The target was a diguanylate cyclase from Gammaproteobacteria, or possibly one domain of it; enzymes of this family make the bacterial messenger cyclic di-GMP. The site lay mainly along its N-terminal loop and the helix that follows, and the binder was a three-helix miniprotein of 93 residues.

Target sequence: MIVVFFDFAINKQIINAKHYHQPLSIILIDIDYFKLFNDNLGHVKGDMCLKSVATTIQNSLLRSSDTVSRYGGEEFVVLLPNTDNQGARCVAHRIQQNVASLAITHPNSDISQTVTVSQGIATLKANQLPSQLIDVADSYLYKAKELGRNQYYGT

Starting binder sequence: DFFDVDEQYAAWQEFKVDVRPMIDEMEAAGPQNDPELGELYELAKSMYARLEALEPLMAAARAIKAKGGRMSAGDRKRLREVIARITAMGQRV

Computed backbone of the complex, before any changes:
Amino acid sequence: MIVVFFDFAINKQIINAKHYHQPLSIILIDIDYFKLFNDNLGHVKGDMCLKSVATTIQNSLLRSSDTVSRYGGEEFVVLLPNTDNQGARCVAHRIQQNVASLAITHPNSDISQTVTVSQGIATLKANQLPSQLIDVADSYLYKAKELGRNQYYGT
Amino acid sequence: DFFDVDEQYAAWQEFKVDVRPMIDEMEAAGPQNDPELGELYELAKSMYARLEALEPLMAAARAIKAKGGRMSAGDRKRLREVIARITAMGQRV
């Protein structure tokens, strides 16, 4: 787990965004049905899938200031400094398309023959605490899953 | 997996370089004069202090990793243990 370093990274960006009055967005990303992937294809293939998805997310980030980190077992977080909600949606859309293009076989997914991701987008608001930004992104990630997975959600 | 000791150390150093001037500026401005400024100041100082407390563990992890291909099985076990300690210390409320 890299919670220590994600906590520092997001708080650094919140401090910077508030100090300079700049927009900040994050995207939480979860691989759909990843437990089933591992259960049926094994952890070696699961680790390969995680690496491929992580690389694809990284390659979808066009600015050197944009970063992706692993947030948990099958979750990733993208930090988008100086990026409003519209910009973050553009990034999420590009990630969605690029992960789909990987075409990694997922025979036990209920929604696709290939690996998909769900994404929750949150954009920093005035007077928001660091934990609130993550909680909002997590709520929107949950909403994307509720709406059928394989999509992004966030206002 | 995603925990790369060198990558994490570089991010830690970047944080210190970027945030120290902001902490100093907020301190000089009087953080008690504005509740939002005060909250941001305390957050920045708290995160800075946590990084300094983690410094000995991170230095130990980097020293082991610097052995590269010369890492023994005992070195790899010790590296995992140090990383677990860093993670546990970072999981604070």
């Amino acid at each position: 787990m890299i919670v220590v370093f994600f906590d520092f990274a997001i708080n650094k960006q919140i401090i910077n965004a508030k100090h300079y009055h700049q927009p900040l967005s994050i995207i939480l990303i979860d691989i759909d049905y990843f437990k089933l992937f591992n259960d049926n294809l094994g952890h070696v293939k699961g680790d390969m899938c995680l690496k491929s998805v992580a690389t694809t997310i990284q390659n979808s980030l066009l600015r050197s200031s944009d970063t992706v980190s692993r947030y948990g077992g099958e979750e990733f977080v993208v930090l988008l400094p100086n990026t409003d909600n519209q910009g973050a949606r553009c990034v999420a859309h590009r990630i969605q398309q690029n992960v789909a293009s990987l075409a990694i076989t997922h025979p036990n997914s209920d929604i696709s023959q290939t690996v998909t991701v769900s994404q929750g987008i949150a954009t920093l608001k005035a007077n928001q605490l660091p934990s609130q930004l993550i909680d909002v992104a997590d709520s929107y990630l949950y909403k994307a899953k509720e709406l059928g997975r394989n999509q992004y959600y966030g206002t | 997996d995603f925990f790369d000791v060198d990558e994490q150390y570089a991010a830690w150093q970047e944080f210190k370089v970027d945030v120290r001037p902001m902490i100093d500026e907020m301190e000089a401005a009087g953080p008690q004069n504005d509740p939002e400024l005060g909250e941001l100041y305390e957050l920045a100082k708290s995160m800075y202090a946590r990084l300094e407390a983690l410094e000995p563990l991170m230095a130990a992890a980097r020293a082991i990793k610097a052995k590269g291909g010369r890492m023994s099985a005992g070195d790899r076990k010790r590296l995992r243990e140090v990383i677990a300690r860093i993670t546990a210390m970072g999981q604070r409320v």

All structures and effects described here were model predictions, and none was tested experimentally.

In the starting model, binder helices 1 and 2 met the target's N-terminal helix. Binder L40, L43 and A44 gathered around target I15, while M47, R50 and L51 lay against target F8. Binder D18, E36 and R50 formed salt bridges with target K12, K18 and D7, respectively. Each mutant was compared with its parent, the best design up to that point.

When E7F was applied in helix 1, predicted binding persisted essentially unchanged. Neither the glutamate nor the phenylalanine held a stable contact, so the added ring apparently found nothing to bury against. Binder E39 gained hydrogen bonds to target S131 without evident benefit, and the parent was kept.

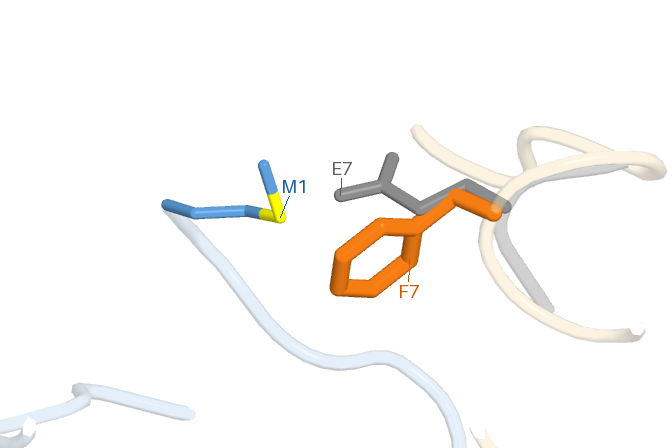
E7F near target M1, with the old binder superimposed on the new pose, the old side chain in gray, the new in orange and target residues in blue. Throughout, dashed lines are the polar contacts of just the one model drawn; the text counts only contacts that most of the models share.

After D1S in the N-terminal loop, with Q8D and Y9P in helix 1, the binder was predicted to bind about as before. S1 touched target M1 and removed a negative charge that had sat near target D47. Binder Q8 had only grazed target I2 and F5, and D8 made no lasting contact, nor did either residue at position 9. The pose shifted, bringing binder F15 onto target F8 but taking I86 off target F5. Gains and losses may have cancelled, and the set was dropped.

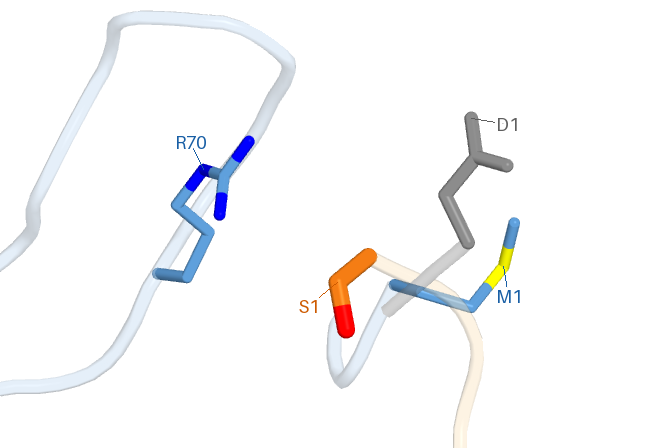
D1S with target M1 and R70, the old binder overlaid on the new pose.

The modeled complex suggested that F3G and Q91H in the terminal loops, with T87L in helix 3, did not appreciably change binding. Glycine gave up the contact of binder F3 with target F5, while L87 rested on target V4, which threonine had merely brushed. Position 91 stayed at the fringe of V4. One hydrophobic contact seemed to have been traded for another, and the parent remained.

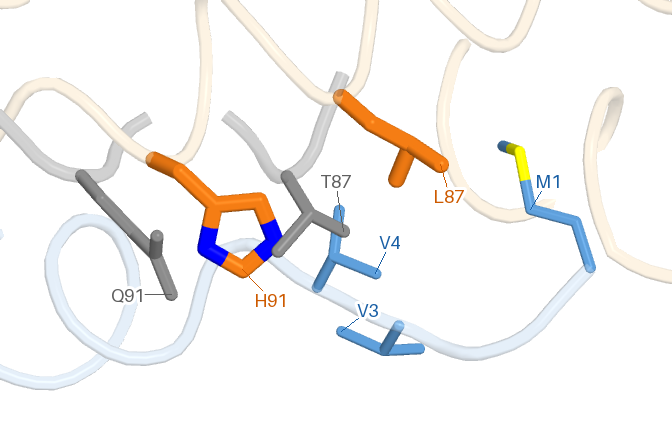
T87L and Q91H beside target M1, V3 and V4.

The predicted grip of the E36L mutant, altered in helix 2, neither tightened nor loosened. Leucine replaced the salt bridge to target K18 with packing against K18, N127 and L129. Binder L40 also reached target I14 and L129, but M22 left target N16 and H19. The salt bridge appeared replaceable, though the exchange earned nothing and was not retained.

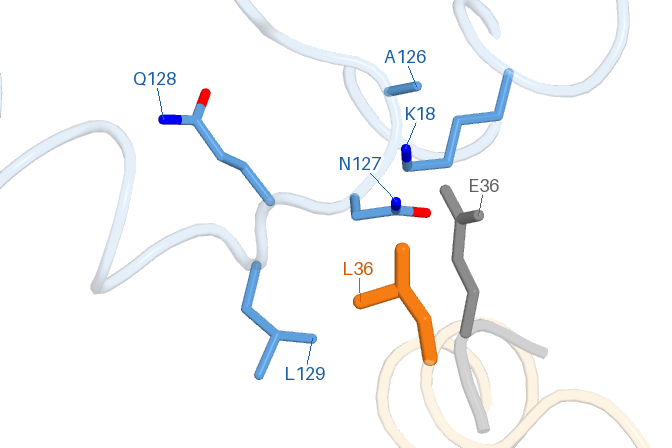
E36L with target K18 and A126 to L129, the old binder overlaid on the new pose.

When R50Y was introduced in helix 2, computed binding held about level. Tyrosine kept the arginine's contact with target F8 but could not form its salt bridge to target D7. Binder W12 and F15 moved onto F8, while D18 lost its pairing with target K12. Added aromatic packing may have offset the lost charge pairs, and the parent stood.

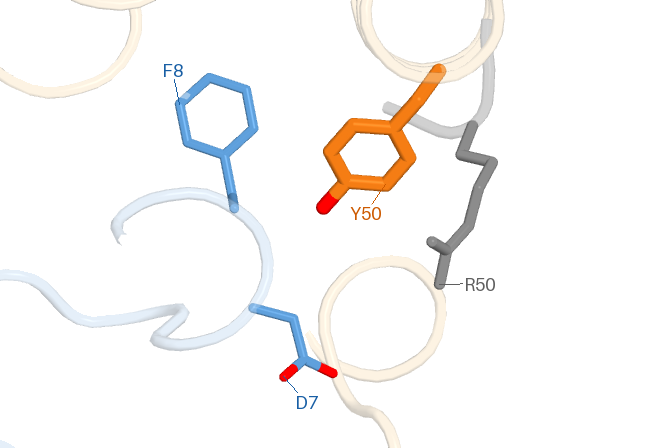
R50Y beside target D7 and F8.

After D1I, at the N-terminus, the binder was expected to bind much as its parent did. Isoleucine removed the charge near target D47 but found no partner. Together with the earlier serine mutant, this suggested that any repulsion there cost little. The substitution was set aside.

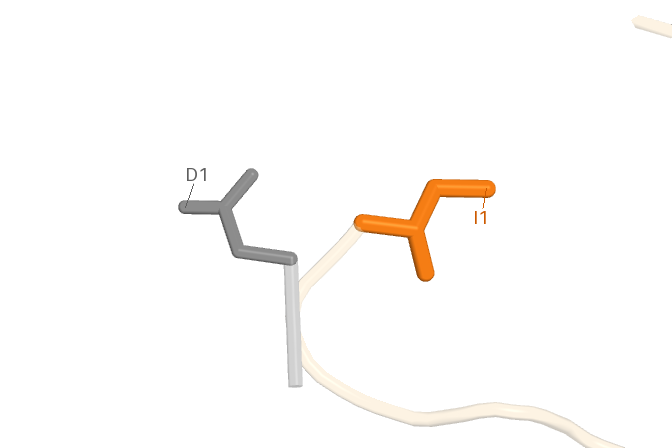
D1I, with the old binder overlaid on the new pose and no target residue near enough to draw.

The modeled complex suggested that M26F, in helix 1, greatly tightened binding. The methionine had made no persistent contact, whereas phenylalanine lay against target I15 and H19. A broad, rigid ring plausibly covered this aliphatic and aromatic surface better than a flexible chain could. Further along the helix, binder A11 and F15 gained target F5, and F15 also gained F8, although F3 left F5 and M22 left target N16 and H19. This mutant became the parent.

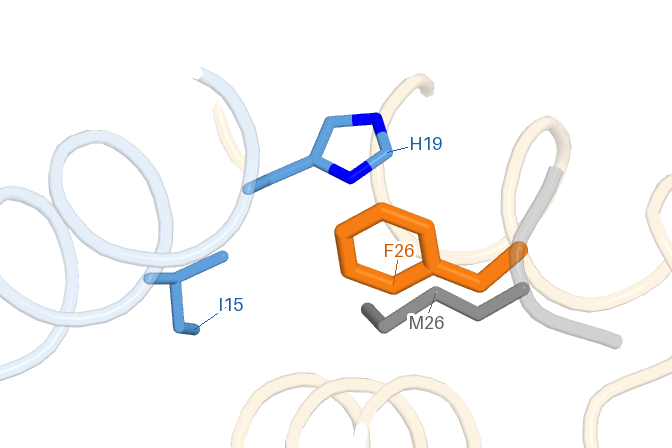
M26F with target I15 and H19.

The predicted grip of the mutant combining L43R in helix 2 with F2Y and V93S in the terminal loops loosened. Binder F2 had nestled among target I2, K51, A54 and R70, and tyrosine held none of them. Serine likewise surrendered the contacts of V93 with target D7 and I134. R43 kept the leucine's contact with target I15 and added a hydrogen bond to target N11. The loss of hydrophobic anchoring at both ends probably outweighed that bond, though no substitution was tested alone. The set was discarded.

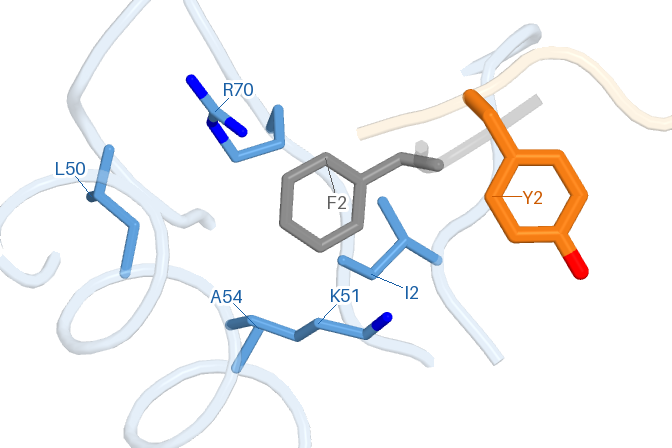
F2Y with target I2, L50, K51, A54 and R70.

When L40F was made in helix 2, predicted binding weakened sharply. Leucine had fitted against target I15, K18 and H19, but the mutant could not be placed on the target with confidence, so its contacts could not be read. The larger ring may have been hard to accommodate among these particular neighbors. The M26F parent was kept.

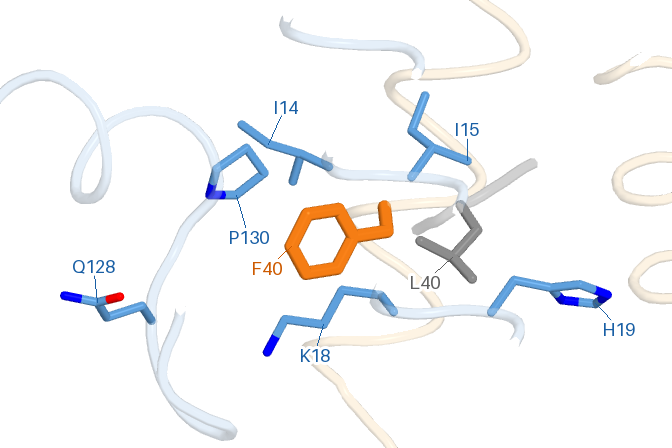
L40F with target I14, I15, K18, H19, Q128 and P130.

After V19Y in helix 1, with L40F and L54M in helix 2, the binder was predicted to bind more tightly. V19 had not engaged the target, but tyrosine lay along target F8 and K12 and hydrogen-bonded to the backbone of both. F40 retained the leucine's contacts with target I15, K18 and H19, and M54 retained those with target F5 and F8. Binder M22 lost target K12. Tyrosine offered the most visible new chemistry, yet its share could not be separated from the others. Since L40F alone had fared so poorly, its effect evidently depended on one or both companions. All three were carried forward.

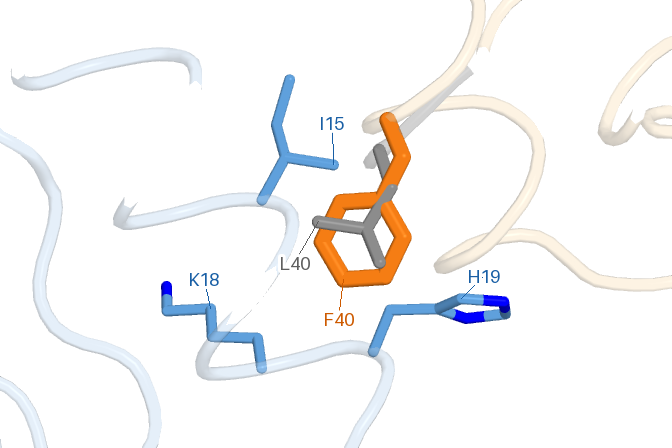
L40F with target I15, K18 and H19.

The modeled complex suggested that Q8W in helix 1, R50F in helix 2 and R92I in the C-terminal loop together loosened binding severely. In the parent, binder Q8 hydrogen-bonded to the backbone of target I2 and lay against V4 and F5. Binder R50 paired with target D7 and touched F8, while R92 only skimmed D7. No reliable pose emerged for the mutant. Replacing these polar residues with bulky hydrophobic ones may have cost both polar contacts and fit, but R50Y had been tolerated earlier, so the salt bridge alone was an unconvincing explanation. The set was dropped.

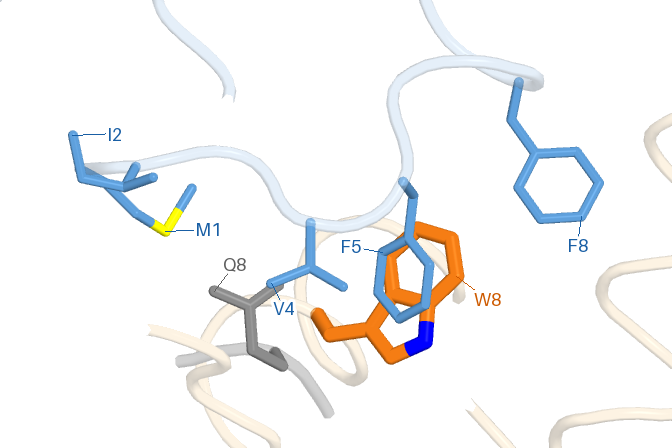
Q8W with target M1, I2, V4, F5 and F8, the mutant overlaid on the earlier design's pose.

The predicted grip of the E7F mutant, now built on the newer parent, loosened. Glutamate here touched target M1, and phenylalanine reached both M1 and V3. Binder D4 also gained M1, while T87 lost target V4. These contacts did not clearly explain the decline. E7F had helped in neither background and was again left out.

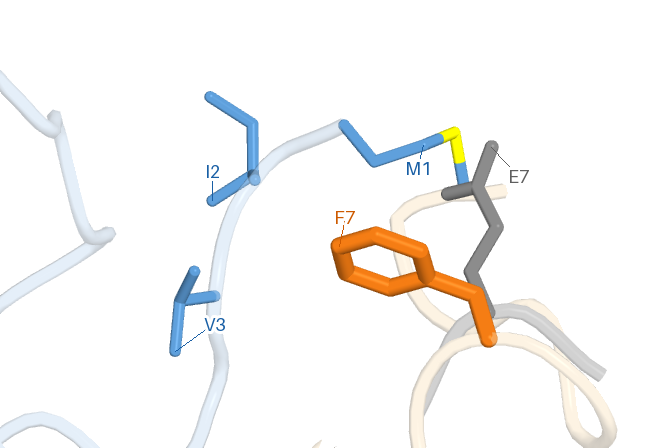
E7F with target M1, I2 and V3.

When F2Y and Q91H in the terminal loops were combined with Q8Y in helix 1, computed binding weakened. Y2 again abandoned target I2, K51, A54 and R70, perhaps because its hydroxyl was poorly suited to that niche. Y8 still covered target V4 and F5 but lost the glutamine's hydrogen bond to the I2 backbone. H91 lost the bond from Q91 to the target R70 backbone and only glanced off target F5, F6 and D7. Positions 8 and 91 had tolerated change before these bonds existed, so their importance may have depended on the pose. The parent was retained.

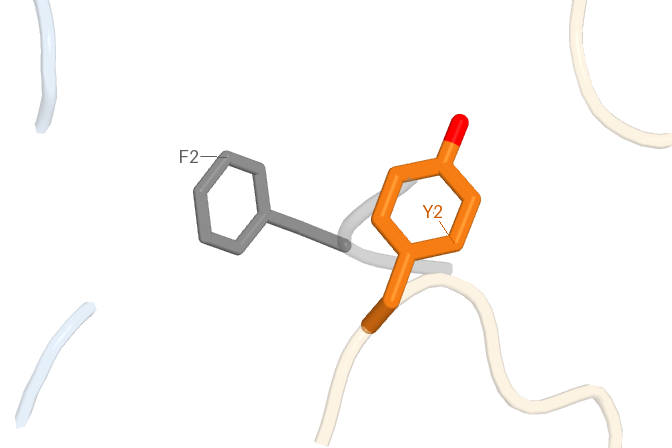
F2Y, with the old binder overlaid on the new pose and no target residue within drawing range.

After A63K, in helix 2, the binder was expected to bind more loosely. Neither residue maintained contact with the target. Elsewhere, binder F26 and F40 lost target H19 and L43 lost target I15, while F40 gained target I14 and V93 gained target P130 and S131. The effect seemed indirect, possibly through disturbed packing around I15 and H19, and the lysine was not kept.

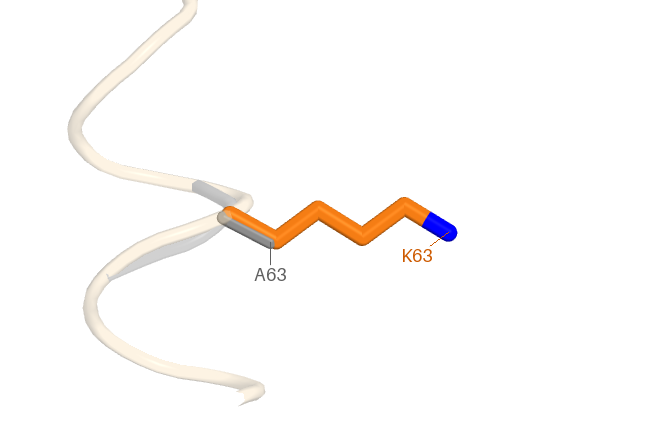
A63K, with the old binder overlaid on the new pose and no target residue close enough to show.

The modeled complex suggested that P21E, in helix 1, tightened binding. Neither side chain engaged the target. Proline lacks the backbone NH needed for regular helical hydrogen bonding, so its removal may have steadied the helix bearing Y19, M22 and F26. Binder M22 regained target K12, and Q8 added a hydrogen bond to the target V4 backbone while leaving F5. The substitution was adopted.

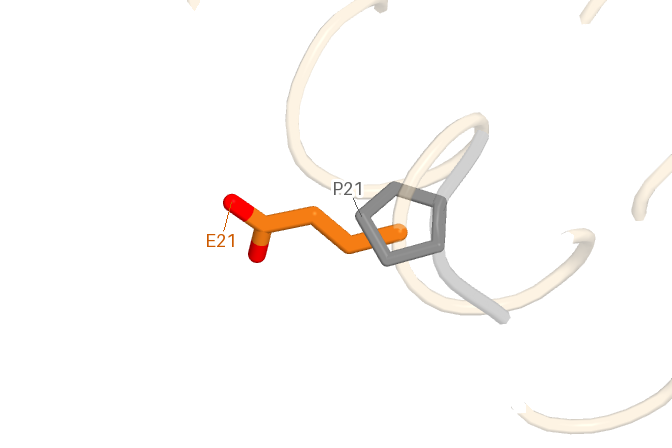
P21E, with no target residue near enough to draw.

The best design overall carried V19Y, P21E, M26F, L40F and L54M. It was predicted to bind far better than the starting binder, with a confidently modeled interface.

Final binder sequence: DFFDVDEQYAAWQEFKVDYREMIDEFEAAGPQNDPELGEFYELAKSMYARLEAMEPLMAAARAIKAKGGRMSAGDRKRLREVIARITAMGQRV

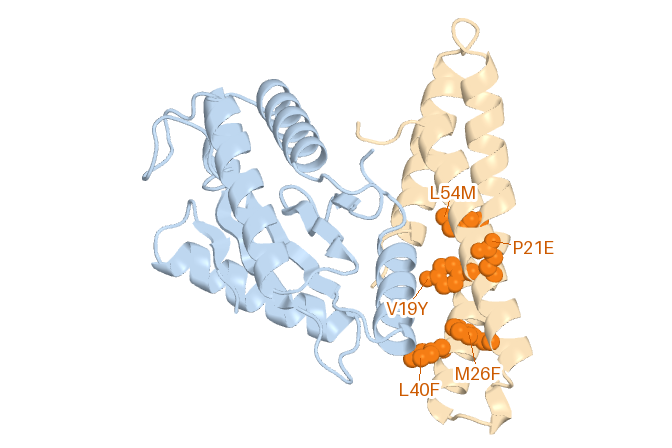
The final complex, with the target in pale blue, the binder in pale orange and side chains that differ from the start as orange spheres.

Taken together, the predictions favored hydrophobic cover over two patches of the target. Target I15 and H19 were met by phenylalanine at binder position 26, the clearest single gain, with support from M22, F40 and L43. Target F5 and F8 were enclosed by binder W12, F15, M47, L51, M54, M58 and I86. Between the patches, binder Y19 supplied both a ring and backbone hydrogen bonds. At the edges, the favored design kept hydrophobic F2 and V93, glutamines at 8 and 91 for bonding to the target backbone, and salt bridges from D18 to target K12 and R50 to target D7, although those charge pairs appeared less critical. Position 21 was better served by glutamate than proline.

The predictions argued against L40F without its companions, against phenylalanine at 7 and against lysine at 63. More tentatively, because they were tested only in combination, they disfavored tyrosine at 2, large aromatics at 8 and serine at 93. Hydrophobic substitutions at the peripheral positions 1 and 36 brought no predicted gain.